# A minibinder against bacterial 3-oxoacyl-ACP reductase

The starting design, a 92-residue minibinder, laid its first strand along a strand of bacterial 3-oxoacyl-ACP reductase and rested its first helix against a neighbouring target helix. All structures and outcomes here were computed, and none was confirmed by experiment.

Target: MPDENRTALVLGAVKGIGKGIAMDLARQGIRVAATWFDWEESLPDLEKDMATIGIPHLIVQTNLLDASAIHTTVRSVAETFGGIDILINNIERGGWPVVHGPYTEFQWDLEMATTLRAKRWVFDAALPWLRQSENACVINLSSIAALIGRSGPADRFFNDGYAAANRGIGILTETWARMGAPGIRVNELMLGFIETRHGPDTRGWGLLSAEEKNALTRHTLCNRTGTIADVTRAVNFILNDAPFMTGATIRLDGGYVLGGASVGEMPKGESDVREEMKKPAKGMAID

Starting design: SKYSKEENEAIFERLLEVFLELAKDPNVKNPKIKAYIPDPDSDDDDDDKKFYLAELESDSDDDDDSATIKFRRKSLNGDEEDSVTLNFKRKR

Here is the predicted structure of the unmutated complex.
């Protein structure tokens, strides 16, 4: 029987996907430490919703640009709850070009320092505690921008720095899976357009024309943006139902990266040519 | 699963040790932690469910660096009982 009183650390949990994951884990009886840094206006809703669930939890302000703050947060969580079993590395600072334009030097550096670097510092700080767990699991959330960059309908909606930062998460996930084996599983959950992340509930989406919105949706094979529930179901699969999965990248994008291409009918070929090739031809044994 | 009174008391004791350590350490800048621990003695009734809220917060901008630990017992409706505040000076 796995530890009934598991502890999860969820980064970026004040709203959106991180909040959805934090609440879903708490509903399963998992003690949750939820971090935040800005978006203080969303904090009262998080506090109310988590208190209603009725499981012990922490809400911790953590500056992700400060490695010392990250270590203090991780240690505080682990000492309060007696360990850490689950790490949801949901750290992202994406900037829509329609909102922010091309990245300045500061925005580029901030993207690298948050989306990519902070995940490393969180993992480093958590690793000693994860090694003490009987069944530890790390999920690094990332983006399909890592695969497609600026291409197709999304060519003006991902910044290059965002794509580059997200690309690095895959190799870190593989390295951390090696470091954590066999007791710690480490996987990447790569997201497409989610309602609260590059989707309908974001500022950038509201700046798009109807044609631009339709182009993004049609490029998605499932013909819709993803929901928070789509994400929490995938998280639960990785945590609870995938014990043979580590170092993997799971793409949850409704097939977006495959969009814009078609598959036609298979050509019939030339049957008569194949019958001509039945005659003895040296060295040709294709059967 | 539901946490027993003993488990919640153990969490609370460890939390106090963590909060005290952070409140006294001047190298820890601007700690801000809220902890919610359900009160297992509060009843099953919807509006009477209670929890303990412990808050650590500091301001370390000037010469007068300080940290505050507050303990409160609250209901889901926001009603507040019992409140204790501890203040610490953090500058060396």
């Amino acid at each position: 029987m796995p530890d009934e009183n598991r502890t999860a650390l969820v980064l970026g949990a004040v709203k959106g996907i991180g909040k959805g994951i934090a609440m879903d884990l708490a509903r399963q009886g998992i003690r949750v430490a939820a971090t935040w840094f800005d978006w203080e206006e969303s904090l009262p809703d998080l506090e109310k919703d988590m208190a209603t669930i009725g499981i012990p939890h922490l809400i911790v302000q953590t500056n992700l640009l400060d490695a010392s703050a990250i270590h203090t947060t991780v240690r505080s969580v682990a000492e309060t709850f007696g360990g850490i079993d689950i790490l949801i590395n949901n750290i992202e600072r994406g900037g829509w070009p329609v909102v922010h334009g091309p990245y300045t030097e500061f925005q580029w550096d901030l993207e690298m320092a948050t989306t990519l670097r902070a995940k490393r510092w969180v993992f480093d700080a958590a690793l000693p505690w994860l090694r003490q767990s009987e069944n530890a699991c790390v999920i690094n959330l990332s983006s399909i921008a890592a695969l497609i960059g600026r291409s197709g309908p999304a060519d003006r909606f991902f910044n290059d720095g965002y794509a580059a930062a997200n690309r690095g998460i895959g190799i870190l996930t593989e390295t951390w899976a090696r470091m954590g084996a066999p007791g710690i599983r480490v996987n990447e959950l790569m997201l497409g357009f989610i309602e609260t992340r590059h989707g309908p509930d974001t500022r950038g989406w509201g700046l798009l024309s109807a044609e631009e919105k339709n182009a993004l949706t049609r490029h998605t094979l499932c013909n819709r943006t993803g929901t928070i529930a789509d994400v929490t179901r995938a998280v639960n699969f990785i945590l609870n139902d995938a014990p043979f999965m580590t170092g993997a990248t799971i793409r949850l994008d409704g097939g977006y990266v495959l969009g814009g291409a078609s598959v036609g009918e298979m050509p019939k070929g030339e049957s008569d040519v194949r019958e001509e090739m039945k005659k003895p031809a040296k060295g040709m044994a294709i059967d | 699963s539901k946490y027993s009174k003993e488990e919640n008391e153990a969490i609370f004791e460890r939390l106090l040790e963590v909060f005290l350590e952070l409140a006294k350490d001047p190298n820890v800048k601007n700690p801000k932690i809220k902890a919610y621990i359900p009160d297992p003695d509060s009843d099953d009734d919807d509006d009477d469910k209670k929890f303990y809220l412990a808050e650590l917060e500091s301001d370390s901008d000037d010469d007068d660096d300080s940290a505050t630990i507050k303990f409160r017992r609250k209901s889901l409706n926001g009603d507040e009982e019992d409140s204790v505040t501890l203040n610490f000076k953090r500058k060396r």

Binder K32, K34 and Y36 formed backbone hydrogen bonds with target Q61, I59 and H57, respectively. Below, residues belong to the binder unless marked as the target's.

## The paired strand and nearby loops

Design 1 combined L15A, F19M and L76S. L15 had touched target T80, L76 had met target A51 and T52, and F19 had no steady partner. The modelled interface was about as good as before. Both shortened side chains only grazed the target, suggesting that neither leucine was essential. The start remained the working design.

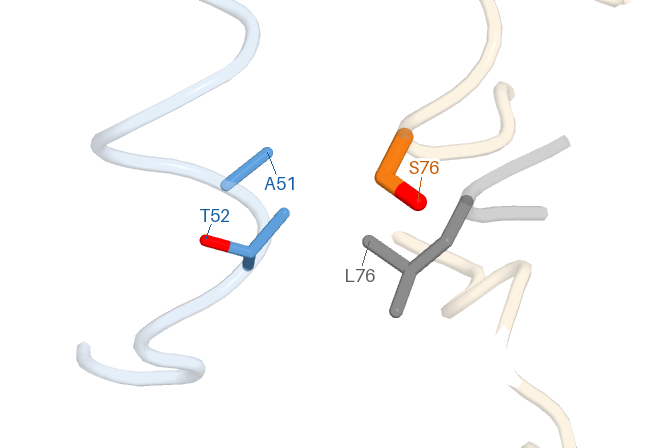
L76S beside target A51 and T52, with the old side chain gray, the new one orange and target residues blue. The close-ups each come from a single predicted structure, whose polar contacts are dashed; only those that persist from model to model count as bonds in the text.

Design 2 made R14E, V18L, K32L and P38E. On the helix, R14 had bonded to the backbone of target E79 and T80, and V18 had touched target S76 and E79. On the strand, K32 had paired with target E40, and P38 had covered target G54 to P56. By the model, binding became far less likely. No reliable pose emerged, although placing glutamate near target E79 may have caused repulsion.

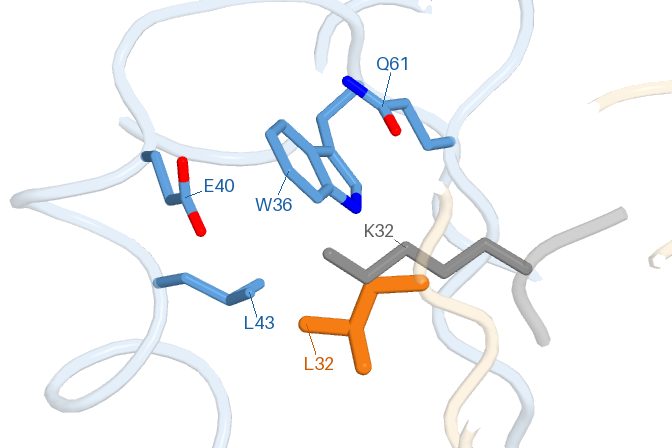
K32L with target W36, E40 and Q61.

Design 3 introduced I33Q, Y36F and F51H. I33 had touched target V60, Y36 had lain across target E47, A51, H57 and I59, and F51 had met target A51. The modelled interaction weakened. Q33 gained a hydrogen bond to target S76, but F36 left target E47 and I59, and H51 had no steady contact. Reduced nonpolar packing may explain the loss.

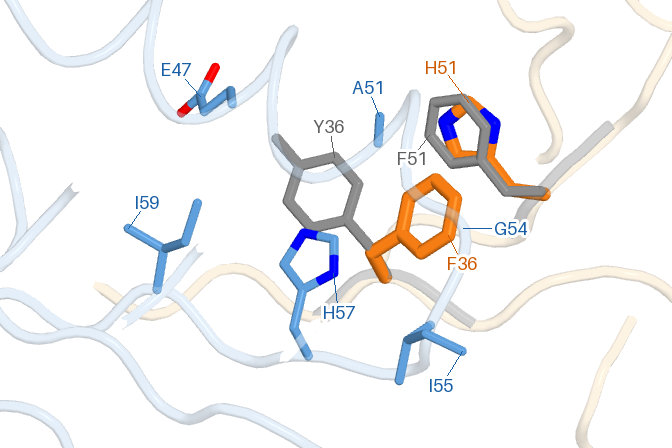
Y36F and F51H with target E47, A51, H57 and I59.

Design 4 tried R14Q, A35I and Y36M, changing both R14 and Y36 along with an alanine that had grazed target H57 and L58. The modelled interface deteriorated sharply. Without a dependable pose, the cause could not be assigned to any one edit.

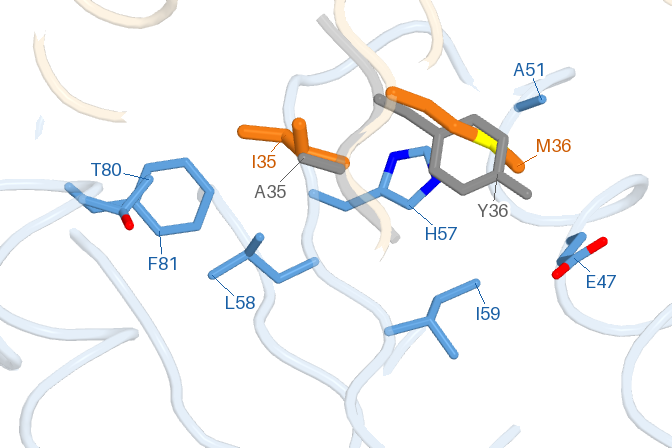
Y36M and A35I with target H57, L58 and I59.

Design 5 joined L15A and L76I, at the leucines facing target T80, A51 and T52, with S75N, at a position lacking steady contact. Predicted binding hardly changed. I76 only brushed the target, again suggesting a tolerant loop position. The working design was still the start.

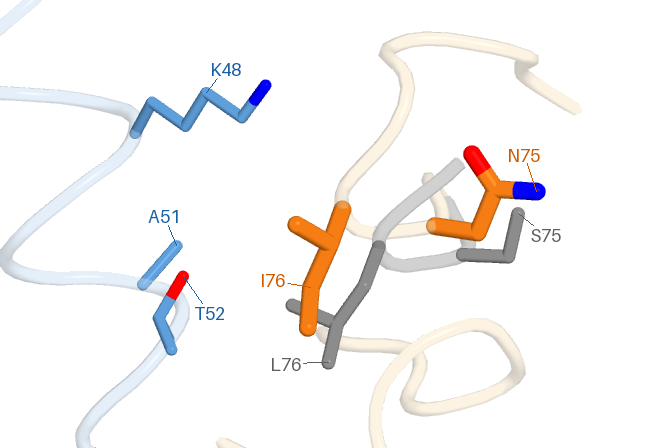
L76I and S75N near target K48, A51 and T52.

## The amino terminus, helix and strand

Design 6 carried K2F, L15A and E81F. Of the old residues, only L15 had a steady partner, target T80. The modelled interface improved, and this became the working design. F2 settled against target Q28, G29 and I55, while binder F81 made no lasting contact. Elsewhere, V28 reached target T72 and Y36 bonded to target E47. The new ring at position 2 was the likeliest cause, though it was never tested alone.

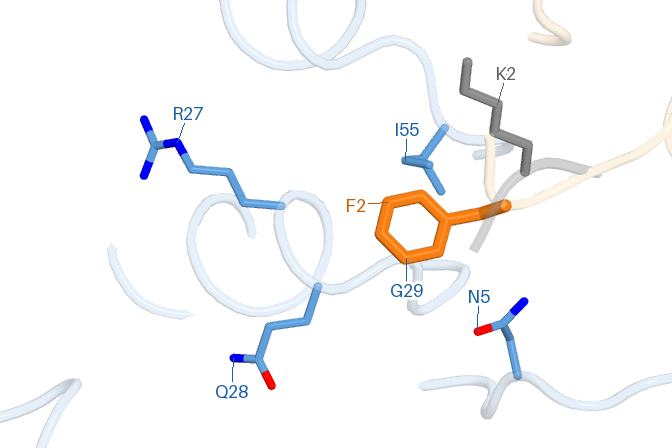
K2F with target Q28, G29 and I55.

Design 7 made V18N, Y36A and F51W. V18 had touched target S76 and E79, Y36 target E47, H57 and I59, and F51 target A51. The modelled interaction became much weaker. A36 kept its backbone bond but lost target E47 and I59. The wider reach of W51 and a hydrogen bond from N18 to target S76 apparently could not make up for the lost tyrosine and valine.

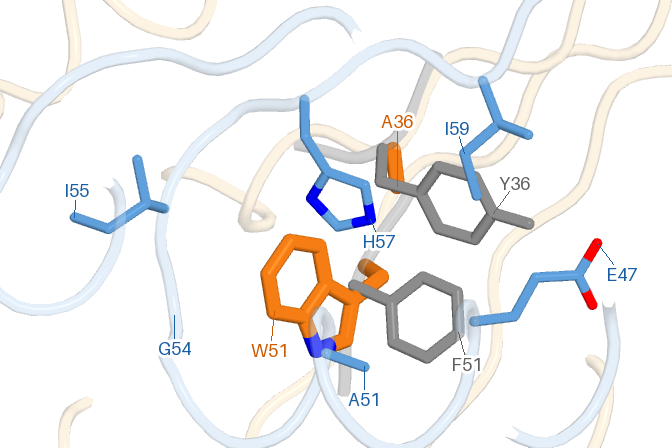
Y36A and F51W with target E47, A51, H57 and I59.

Design 8 combined E21K, I33L and K49R. E21 had sat near the like charge of target E79, I33 against target V60, and K49 had bonded to the backbone of target T52. The model found binding about equally likely, so the edits were not kept. L33 and R49 preserved those contacts. K21 formed a salt bridge with target E79 but approached target R75, perhaps trading one repulsion for another.

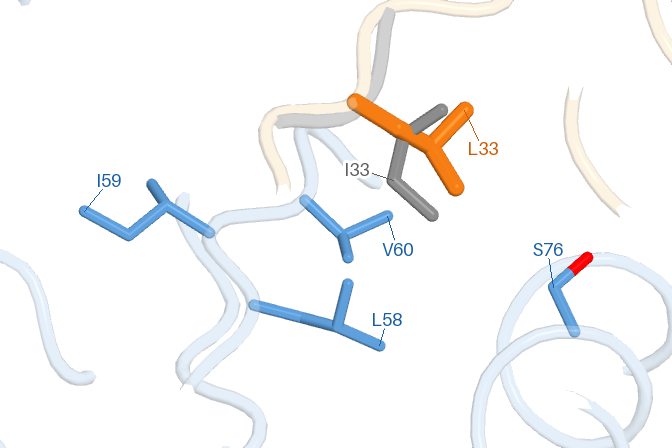
I33L with target L58, I59 and V60.

Design 9 introduced R14D and V18R, where both old residues had touched target E79, and Y36F, where tyrosine had bonded to target E47. Predicted binding fell steeply. D14 lost target E79 and T80, although R18 reached both, and F36 kept its packing without the hydroxyl bond. A short acid probably could not replace arginine as a donor to the target backbone.

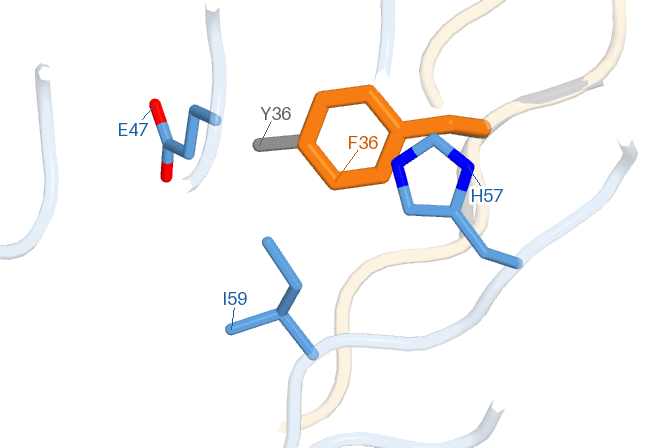
Y36F with target E47, H57 and I59.

## The start of the strand and its surroundings

Design 10 made F12L, P31F, K49R and N77A. Only K49 had held a steady contact, with the backbone of target T52. The modelled interaction grew stronger, and all four edits entered the working design. F31 lay against target V60, T72 and T73, and I33 gained target L58, while K32 lost its side-chain contacts. R49 kept its bond, and L12 and A77 had no steady partners. The ring bridging the target's strand and helix plausibly supplied the gain.

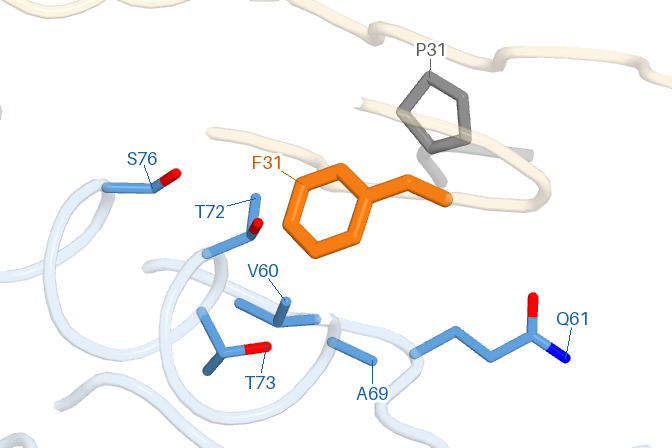
P31F with target V60, T72 and T73.

Design 11 combined F31L, at that ring, with A35T, R49Q and L76F. A35 had grazed target H57 and L58, while R49 and L76 had both contacted target T52. The modelled interface deteriorated. T35 met target L58 and F76 preserved the loop's packing, but L31 made only glancing contact and Q49 lost the backbone bond. Either loss could have contributed.

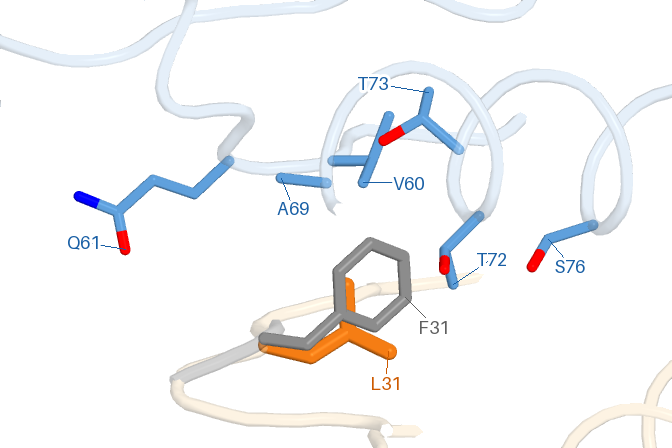
F31L with target V60, T72 and T73.

Design 12 tried E17K, I33L and D47E. I33 had touched target L58 and V60, and the others had no steady partner. Predicted binding held level, leaving the working design unchanged. L33 met the same residues, so either aliphatic side chain seemed to fit.

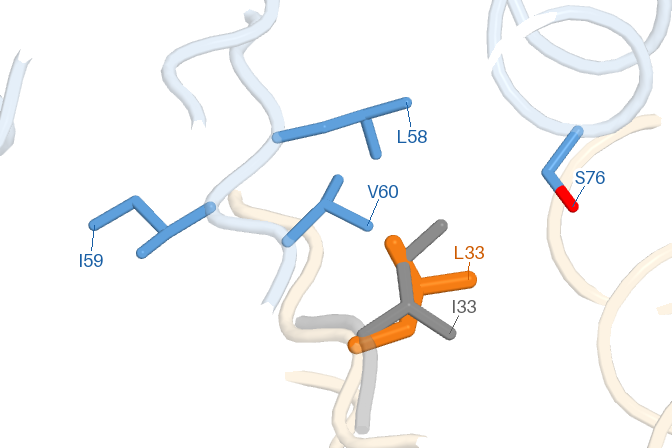
I33L with target L58 and V60.

## The strand's side chains and the adjoining helix

Design 13 made E21H, L22I, K34F and Y36F. E21 and L22 had lain near target E79 and S76, respectively, while K34 and Y36 had both bonded to target E47. The modelled interaction was essentially unaltered, and the edits were dropped. F34 covered target E47 and I59, and F36 shifted toward target A51, G54 and I55. New packing may have offset the lost polar bonds.

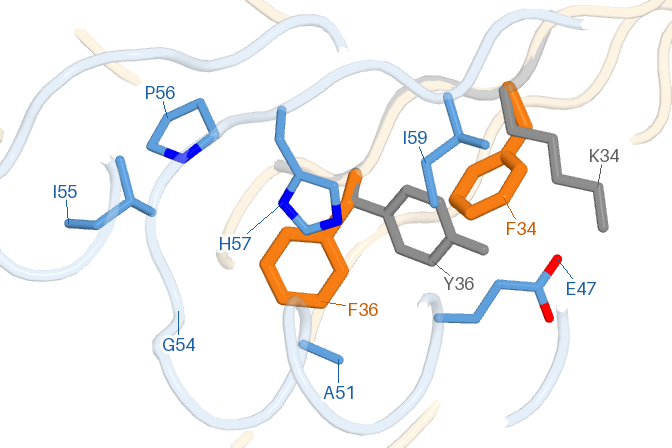
Y36F and K34F with target E47, A51, H57 and I59.

Design 14 introduced A15S, V18Q, K32S and K34W. A15 had brushed target T80, V18 had met target S76 and E79, and both lysines had paired with the target strand. By the model, this design was far less likely to bind. Backbone pairing survived, but Q18 lost target S76 and W34 lacked the salt bridge to target E47. Since design 13 had tolerated losing that bridge, the polar residue at 18 or the bulk of tryptophan may have mattered more.

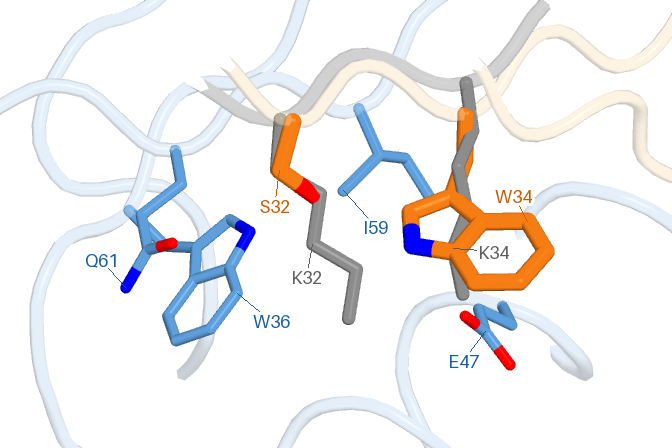
K34W and K32S with target E47, I59 and Q61.

Design 15 combined R14L, D25L and Y36A. R14 had held target E79 and T80, D25 had skimmed target R75, and Y36 had spanned target E47, H57 and I59. The modelled interaction got weaker. L14 lost the hydrogen bond and A36 retained only target H57, which probably loosened both helix and strand.

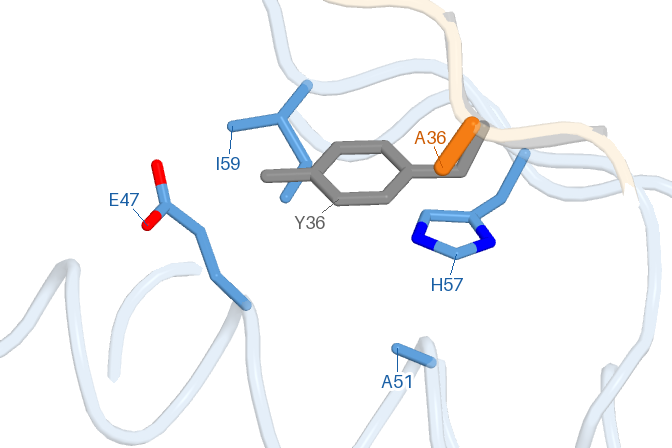
Y36A with target E47, H57 and I59.

Design 16 made L22I, V28F and F31L. L22 had grazed the target helix, V28 had touched target T72, and F31 had met target V60, T72 and T73. The modelled interface stayed comparable, and the edits were not adopted. L31 retained only target T72, but I22 settled on target S76 and F28 reached target R75, possibly compensating.

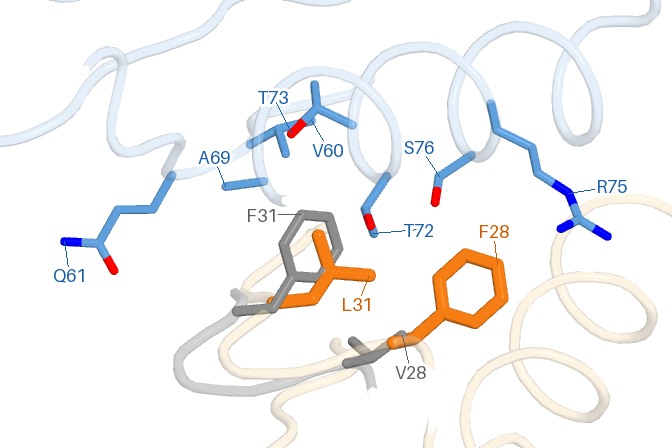
F31L and V28F with target V60, T72, T73 and R75.

## The whole interface

Design 10 was the best overall, carrying K2F, F12L, L15A, P31F, K49R, N77A and E81F.

Final design: SFYSKEENEAILERALEVFLELAKDPNVKNFKIKAYIPDPDSDDDDDDRKFYLAELESDSDDDDDSATIKFRRKSLAGDEFDSVTLNFKRKR

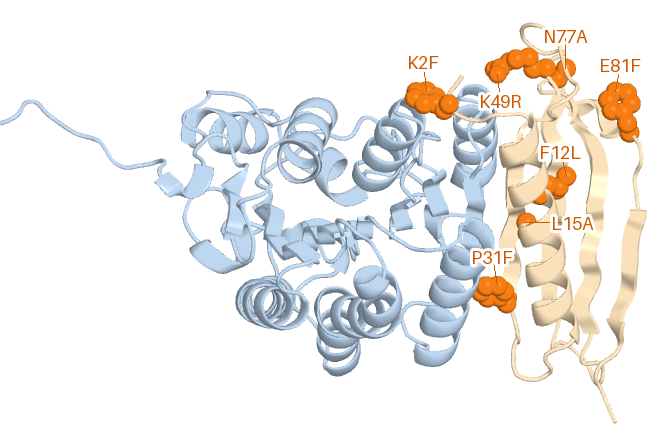
The final complex, with the target pale blue, the binder pale orange and side chains that differ from the start as orange spheres.

The predictions favored a strand paired through positions 32, 34 and 36 with target Q61, I59 and H57, bearing an aliphatic residue at 33 and an aromatic one at 36. They also favored phenylalanines on either flank, at 2 against target Q28, G29 and I55 and at 31 against target V60, T72 and T73, although each arrived with other edits. The best designs kept arginine at 14 and valine at 18 against the target helix, and lysine or arginine at 49 for the backbone of target T52. Y3 and I11 packed around target P56 but were never varied.

Positions 15 and 76 appeared tolerant. The changes to avoid, all judged in combination with others, were replacing R14, especially with an acid, putting a polar or larger residue at 18, and removing the ring at 36.